Student: The target is the Bacillus swarming motility protein SwrAA.

Target sequence: MSKRASALRKERFEDLFHQFKAVDQESNLSNTKIFIGIQQFCLYIANYTSIKEISSIDEQTVEEFFSYLIKEQKRLGVNLTDIKRTILAIQDFTNISSMNYLFDFSLNNTSLWTNLQSSSRF

Starting minibinder: SEPDPDLRFASLSSEELVAAMRREYPGISERRARRIIRRLMRSRILRDLLEVGVENSPDLTRDQTLSQVAEIAELFLQ

Structure prediction before any mutation:
Amino acid sequence: MSKRASALRKERFEDLFHQFKAVDQESNLSNTKIFIGIQQFCLYIANYTSIKEISSIDEQTVEEFFSYLIKEQKRLGVNLTDIKRTILAIQDFTNISSMNYLFDFSLNNTSLWTNLQSSSRF
Amino acid sequence: SEPDPDLRFASLSSEELVAAMRREYPGISERRARRIIRRLMRSRILRDLLEVGVENSPDLTRDQTLSQVAEIAELFLQ
């Protein structure tokens, strides 16, 4: 047995976070809230995806991460402002188009509310 | 009536929300409607989402806002 699963996930997390640090030319990671948010994203990727390079992060990955953060708000101690800050920071680190549509919480956006209900414990 | 773009979730009373829920779900008992609205007011996460939702719905009237909030509360807390 070469490595434990938890050790492999930790190694993947550290490799991913190093890649974000390497491309952080505007010192965005000096902001503590962004630093924590990008760490949460790297941990999410290491735990729930097979992605190994930040260049492979796509819109679907970020959408799934957004739903994860909404679902896990209580456990993670994050609010909507934190979630929005993190998603916007990910856009700054990647070549993903604007994801501002994820923040359309208008009351008549039925698909958003239905998706949040099915992915969240209230 | 007409849209109120300055409407805030906090300005919606529990009694208005119970009334809206009973309009949207005519078969619901008053007790059950009151329980759902009480649970809504206790849920910090859902209240925070609905506060943003009300702010992002400037084209709704007060009555439409009450109806949509009641539907979301029933969906989440039934």

Tutor: All structures and binding changes here are computational predictions, not experimental observations.

Student: For the first round, explain what L60F+I72V does to binding.

Tutor: It greatly impairs predicted binding. The binder's loop residue L60 and helix 4 residue I72 both rest against the target's L107, and I72 also meets its W113. The variant cannot be placed reliably, and neither mutation can be blamed alone. The starting design remains the baseline.

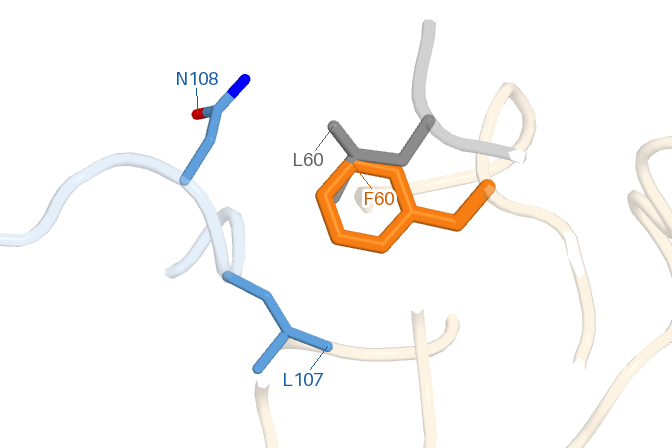
L60F beside target L107 and N108, with the old side chain gray, the new one orange and target residues blue. Only one of the repeated predictions is pictured each time, with dashes for its possible hydrogen bonds; only those that persist from model to model count as bonds in the text.

Student: Is R8K+Y25F+I45E+L49I likely to strengthen binding?

Tutor: No, it is predicted to be about neutral, so the baseline stays. Binder positions 8 and 25 make no lasting target contact. In helix 3, E45 still touches the target's F122 and adds its K74, while I49 keeps target W113 and F122 but loses F105. Gain and loss may cancel.

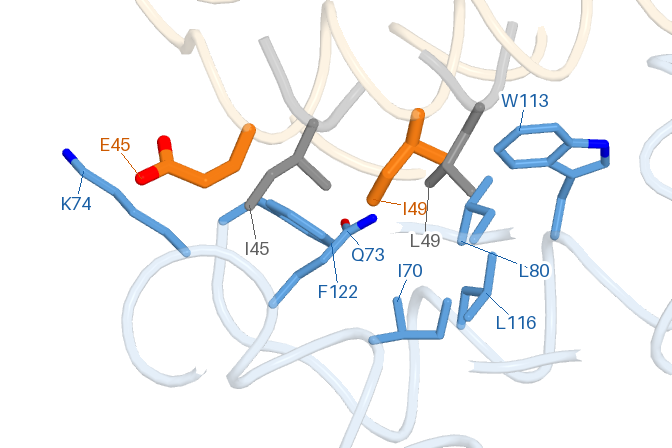
L49I and I45E with target Q73, K74, L80, W113 and F122.

Student: Does I45K+L49Y impair binding?

Tutor: No, predicted binding improves greatly. Y49 gives up the target's F105 but keeps W113 and F122, adds L80 and L116, and hydrogen-bonds to Q73. K45 retains target F122 and bonds to S120, while the binder's N56 gains a bond to target K84. Tyrosine plausibly suits a greasy site with a polar edge, though the mutations share the credit. This becomes the baseline.

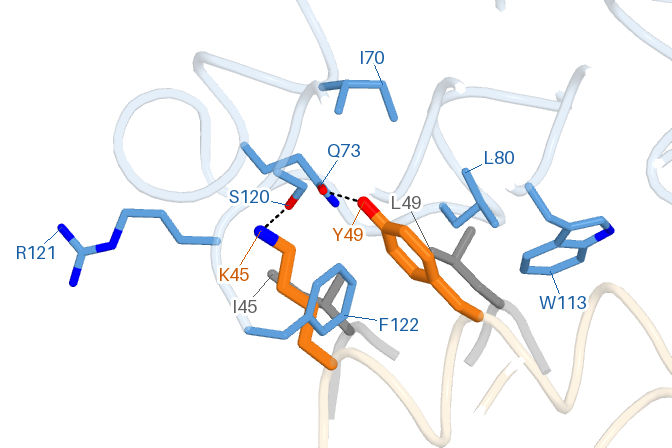
L49Y and I45K with target Q73, L80, W113, S120 and F122.

Student: What does Y49R do to affinity?

Tutor: It lowers predicted affinity sharply, leaving no dependable binding arrangement. Arginine can donate hydrogen bonds, but its flexible, charged side chain is probably a poor substitute for a ring among the target's L80, W113, L116 and F122. We keep Y49.

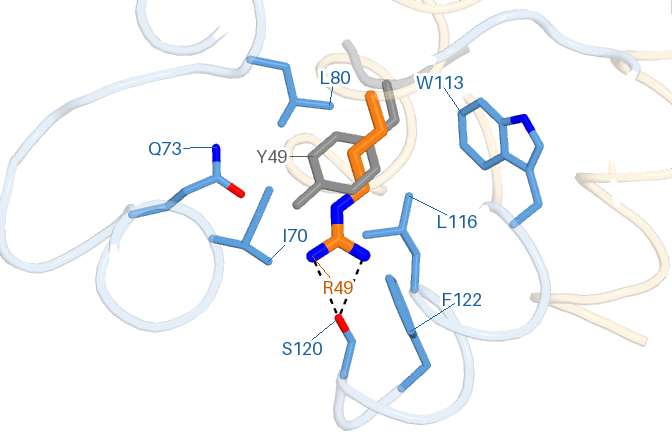
Y49R with target Q73, L80, W113, L116 and F122.

Student: Explain what Y49F does.

Tutor: It greatly impairs modelled binding, so we discard it. The ring keeps its neighbors and adds the target's I70, but without the hydroxyl it cannot bond to target Q73. The binder's K45 gains contacts with I70 and Q73, while its N56 loses target K84 and F105. The hydroxyl seems important, perhaps for seating the whole helix.

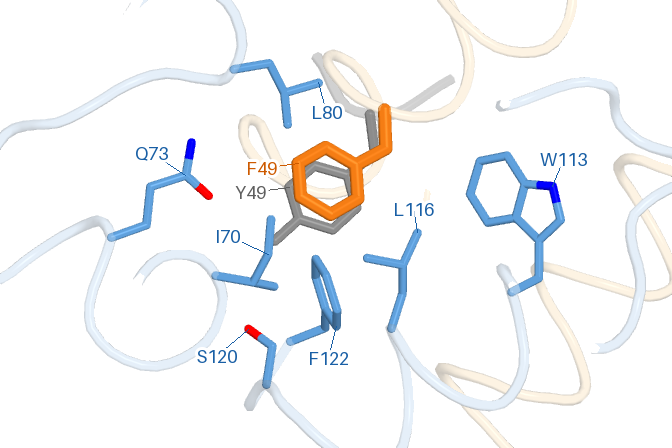
Y49F with target I70, Q73, L80, W113 and F122.

Student: Is K45M+L46F+L50R+Q68E likely to strengthen binding?

Tutor: No, it probably weakens it greatly, and the baseline stands. Binder K45 and L46 touch the target's F122, L50 grazes its L107 and W113, and Q68 contacts L107. Methionine cannot make lysine's bond to target S120, and new charges beside hydrophobic groups may be costly. With no reliable complex, the cause stays open.

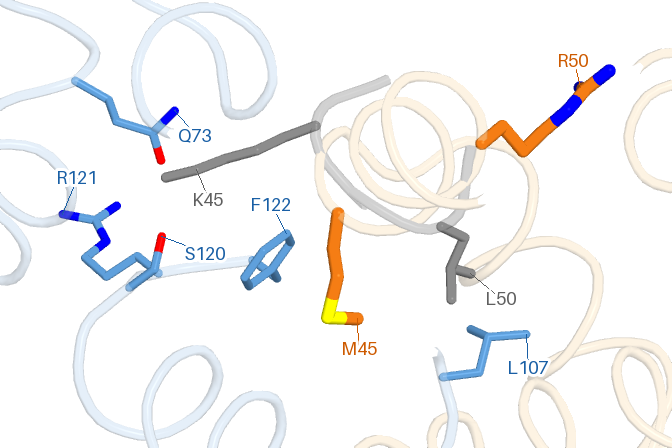
K45M and L50R, laid onto the earlier design's pose, with target L107, S120 and F122.

Student: Does G53N+V54I+L60W+F76N impair binding?

Tutor: Yes, severely in the prediction, with no trustworthy placement, so we drop it. Binder G53, V54 and L60 lie by the target's L107, where larger side chains might crowd the loop. F76N removes a helix 4 ring that covers target W113, L116, Q117 and F122. Any of these could contribute.

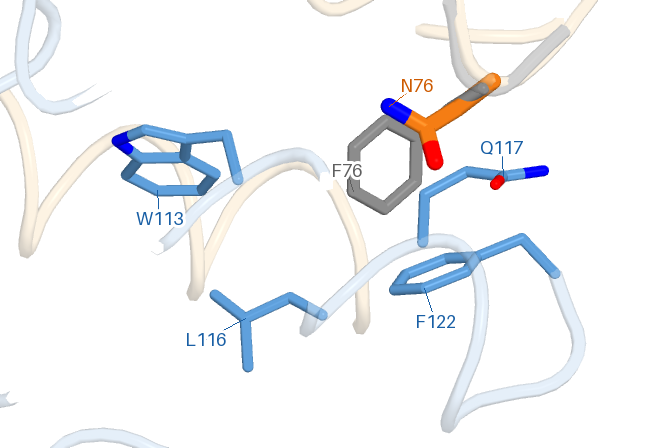
F76N, laid onto the earlier design's pose, with target W113, L116, Q117 and F122.

Student: What does Y49I+F76I do to affinity?

Tutor: It lowers computed affinity sharply, and the binder finds no clear position. Both original rings contact the target's W113, L116 and F122. Isoleucine is hydrophobic too, but probably covers less of that surface and cannot bond to target Q73. The baseline is unchanged.

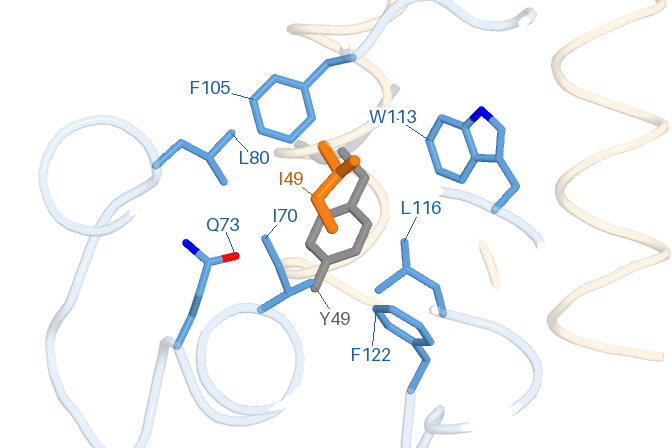
Y49I with target Q73, L80, W113, L116 and F122.

Student: Explain what Y49E+G53S+N56R+L75M does.

Tutor: It greatly impairs predicted binding and is discarded. Glutamate puts charge in tyrosine's largely hydrophobic site, and arginine replaces the binder's partner for the positive target K84. Binder G53 skims the target loop, and L75 touches target Q117. No credible complex emerges, so those charges are only suspects.

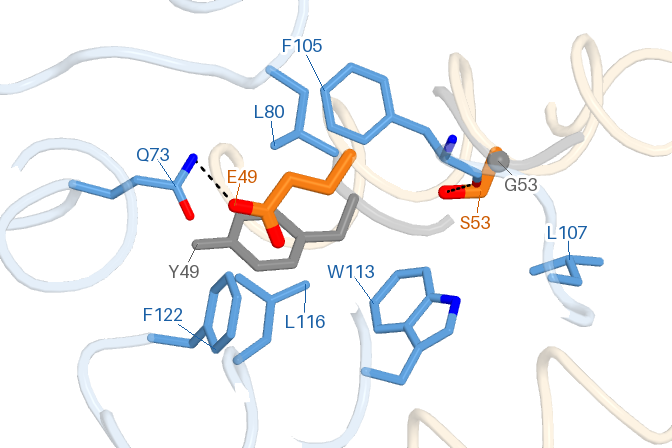
Y49E and G53S with target Q73, L80, F105, L107 and W113.

Student: Is V54K likely to strengthen binding?

Tutor: No, it probably weakens it, so valine stays. In helix 3, V54 only brushes the target's L107, whereas lysine lies against it. More contact does not explain a loss, though a charge beside leucine may be unfavorable.

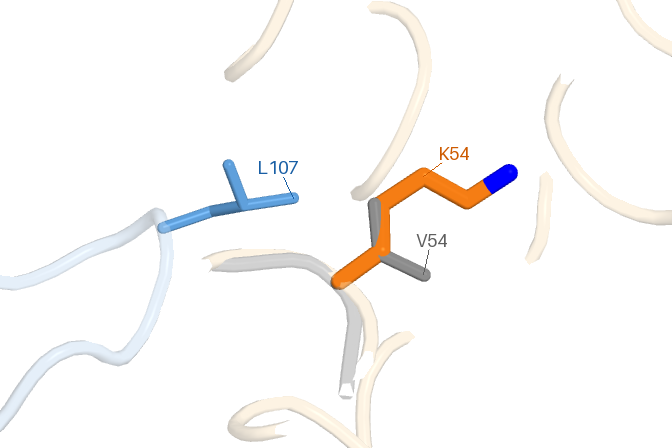
V54K beside target L107.

Student: Does N56M+I72A impair binding?

Tutor: Yes, predicted binding suffers greatly, and we keep the baseline. M56 lies along the target's F103, D104 and F105 but loses the bond to K84. A72 no longer reaches target L107 or W113, and binder V69 also leaves L107. Although binder Y49 gains F105, the lost bond, the lost packing or both apparently matter more.

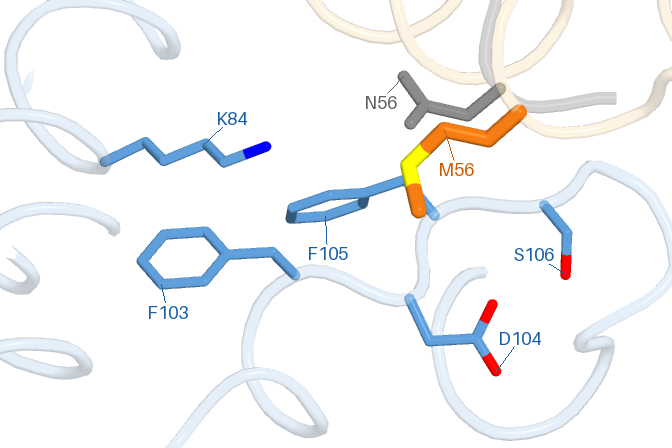
N56M with target K84, F103, D104 and F105.

Student: What does N56Q+Q68R do to affinity?

Tutor: Nothing meaningful; predicted affinity holds steady, as does the baseline. Q56 trades the target's K84 for backbone hydrogen bonds at F103, F105 and S106, and R68 bonds to the backbone of target L107. However, binder V69 and I72 lose L107, and V52 loses target L80. The new bonds may merely offset these losses.

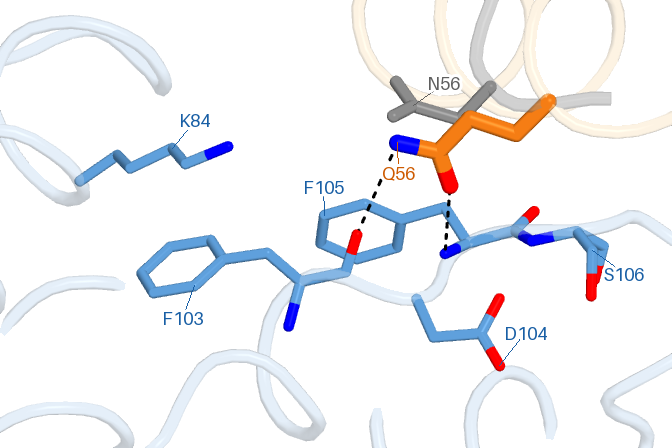
N56Q with target K84, F103, F105 and S106.

Student: Explain what F76Y does.

Tutor: It greatly impairs modelled binding, so F76 stays. Tyrosine gains a bond to the backbone of target W113 but loses L116, and binder N56 loses its bond to target K84. Accommodating the hydroxyl may shift the binder, so an extra hydrogen bond need not help.

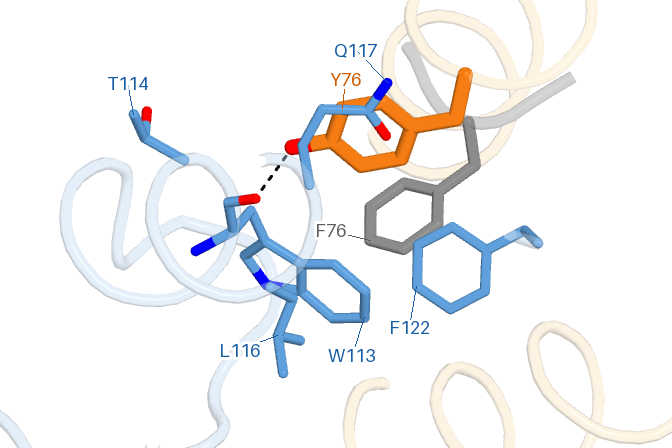
F76Y with target W113, L116, Q117 and F122.

Student: Is Y49R+L50A+L75R+F76Q likely to strengthen binding?

Tutor: No, it probably weakens it greatly, with no convincing complex, so it is dropped. Both binder rings over the target's W113, L116 and F122 disappear, L50 shrinks, and position 75 brings charge beside target Q117. Y49R is already damaging alone, so we learn little about the others.

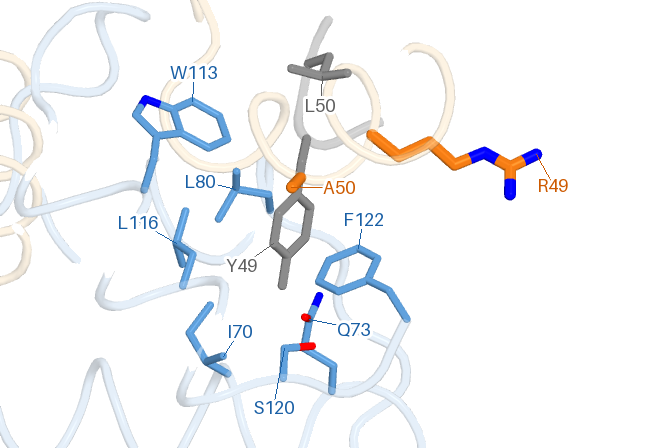
Y49R and L50A, laid onto the earlier design's pose, with target Q73, L80, W113 and F122.

Student: Does N56D impair binding?

Tutor: No, it improves predicted binding and becomes the baseline. Aspartate is about asparagine's size and keeps the target's F105, while turning the hydrogen bond with target K84 into a salt bridge. That charge pairing probably explains the gain. Binder K45 also bonds to the backbone of target R121, though binder V69 loses target L107.

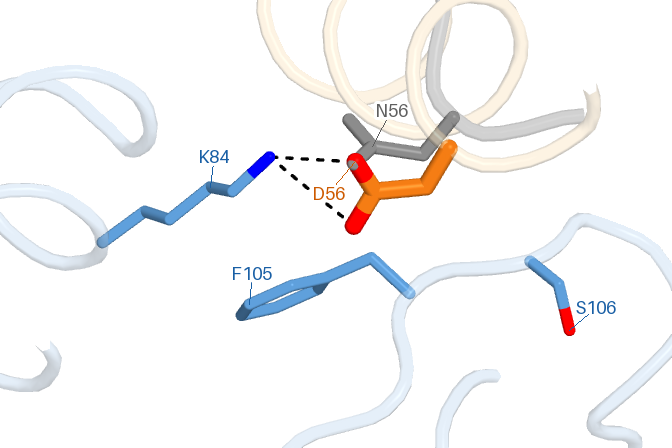
N56D with target K84, F105 and S106.

Student: What does A10S+R44P+D48N+S67A do to affinity?

Tutor: It raises predicted affinity, and we carry them all forward. Only position 48, in helix 3, steadily contacts the target. Asparagine keeps aspartate's contacts with target N79, L80 and T81 and adds a bond to T81's backbone, while binder K45 loses its bond to target S120. D48N is a plausible contributor, but the others could act through the binder's fold.

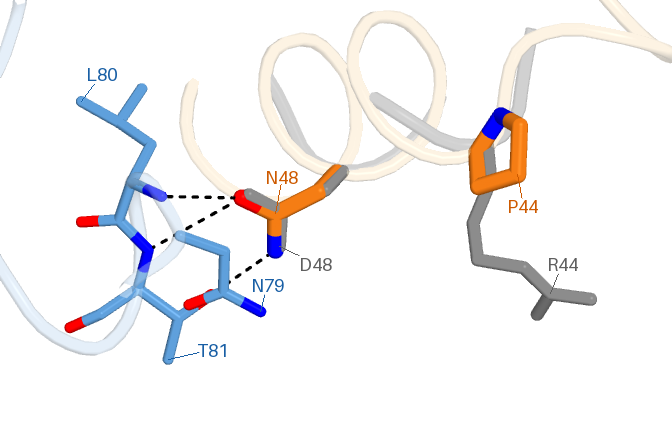
D48N and R44P with target N79, L80 and T81.

Student: Explain what I72V does.

Tutor: It leaves predicted binding about unchanged, so I72 stays. The shorter valine keeps the target's W113 but loses L107, which binder S57 also stops resting against. This tolerance points toward L60F as the first round's problem, although the baseline differs.

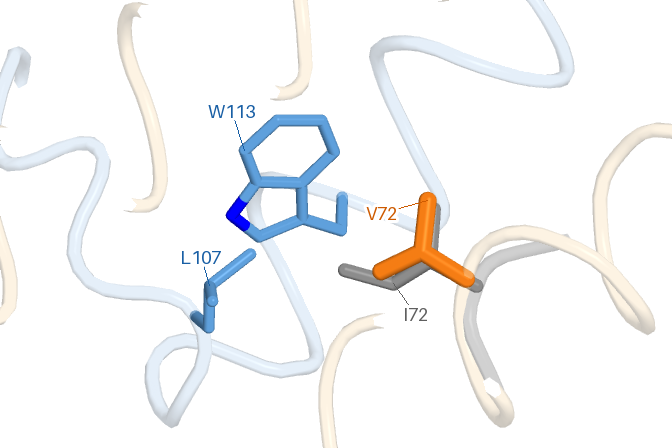
I72V with target L107 and W113.

Student: Which design is best overall, and what does this target want?

Tutor: The best carries A10S+R44P+I45K+D48N+L49Y+N56D+S67A, with a confidently modelled interface and far better predicted binding than the start.

Final sequence: SEPDPDLRFSSLSSEELVAAMRREYPGISERRARRIIRRLMRSPKLRNYLEVGVEDSPDLTRDQTLAQVAEIAELFLQ

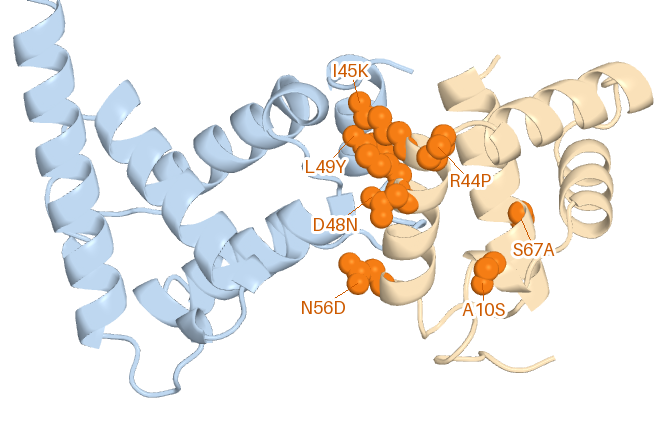
The final complex, with the target pale blue, the binder pale orange and side chains that differ from the start as orange spheres.

Tutor: The predictions favor aromatic rings at binder positions 49 and 76, covering the target's W113, L116 and F122. Position 49 wants tyrosine, which bonds to target Q73 and, in the final design, S120. Position 76 does better with phenylalanine than tyrosine.

Around that core, they favor aspartate at binder position 56, paired with target K84 despite the nearby negative D104. Binder N48 bonds to target L80 and T81, and K45 lies against target F122, though neither mutation is tested alone. Binder L60 and I72 cover target L107, and valine is tolerated at 72.

The predictions argue against removing Y49's hydroxyl, putting arginine there, adding a hydroxyl to F76 or placing lysine at 54. Larger rings at 60, alanine at 72 and nonaromatic residues at 76 also look risky, but appear only alongside other mutations.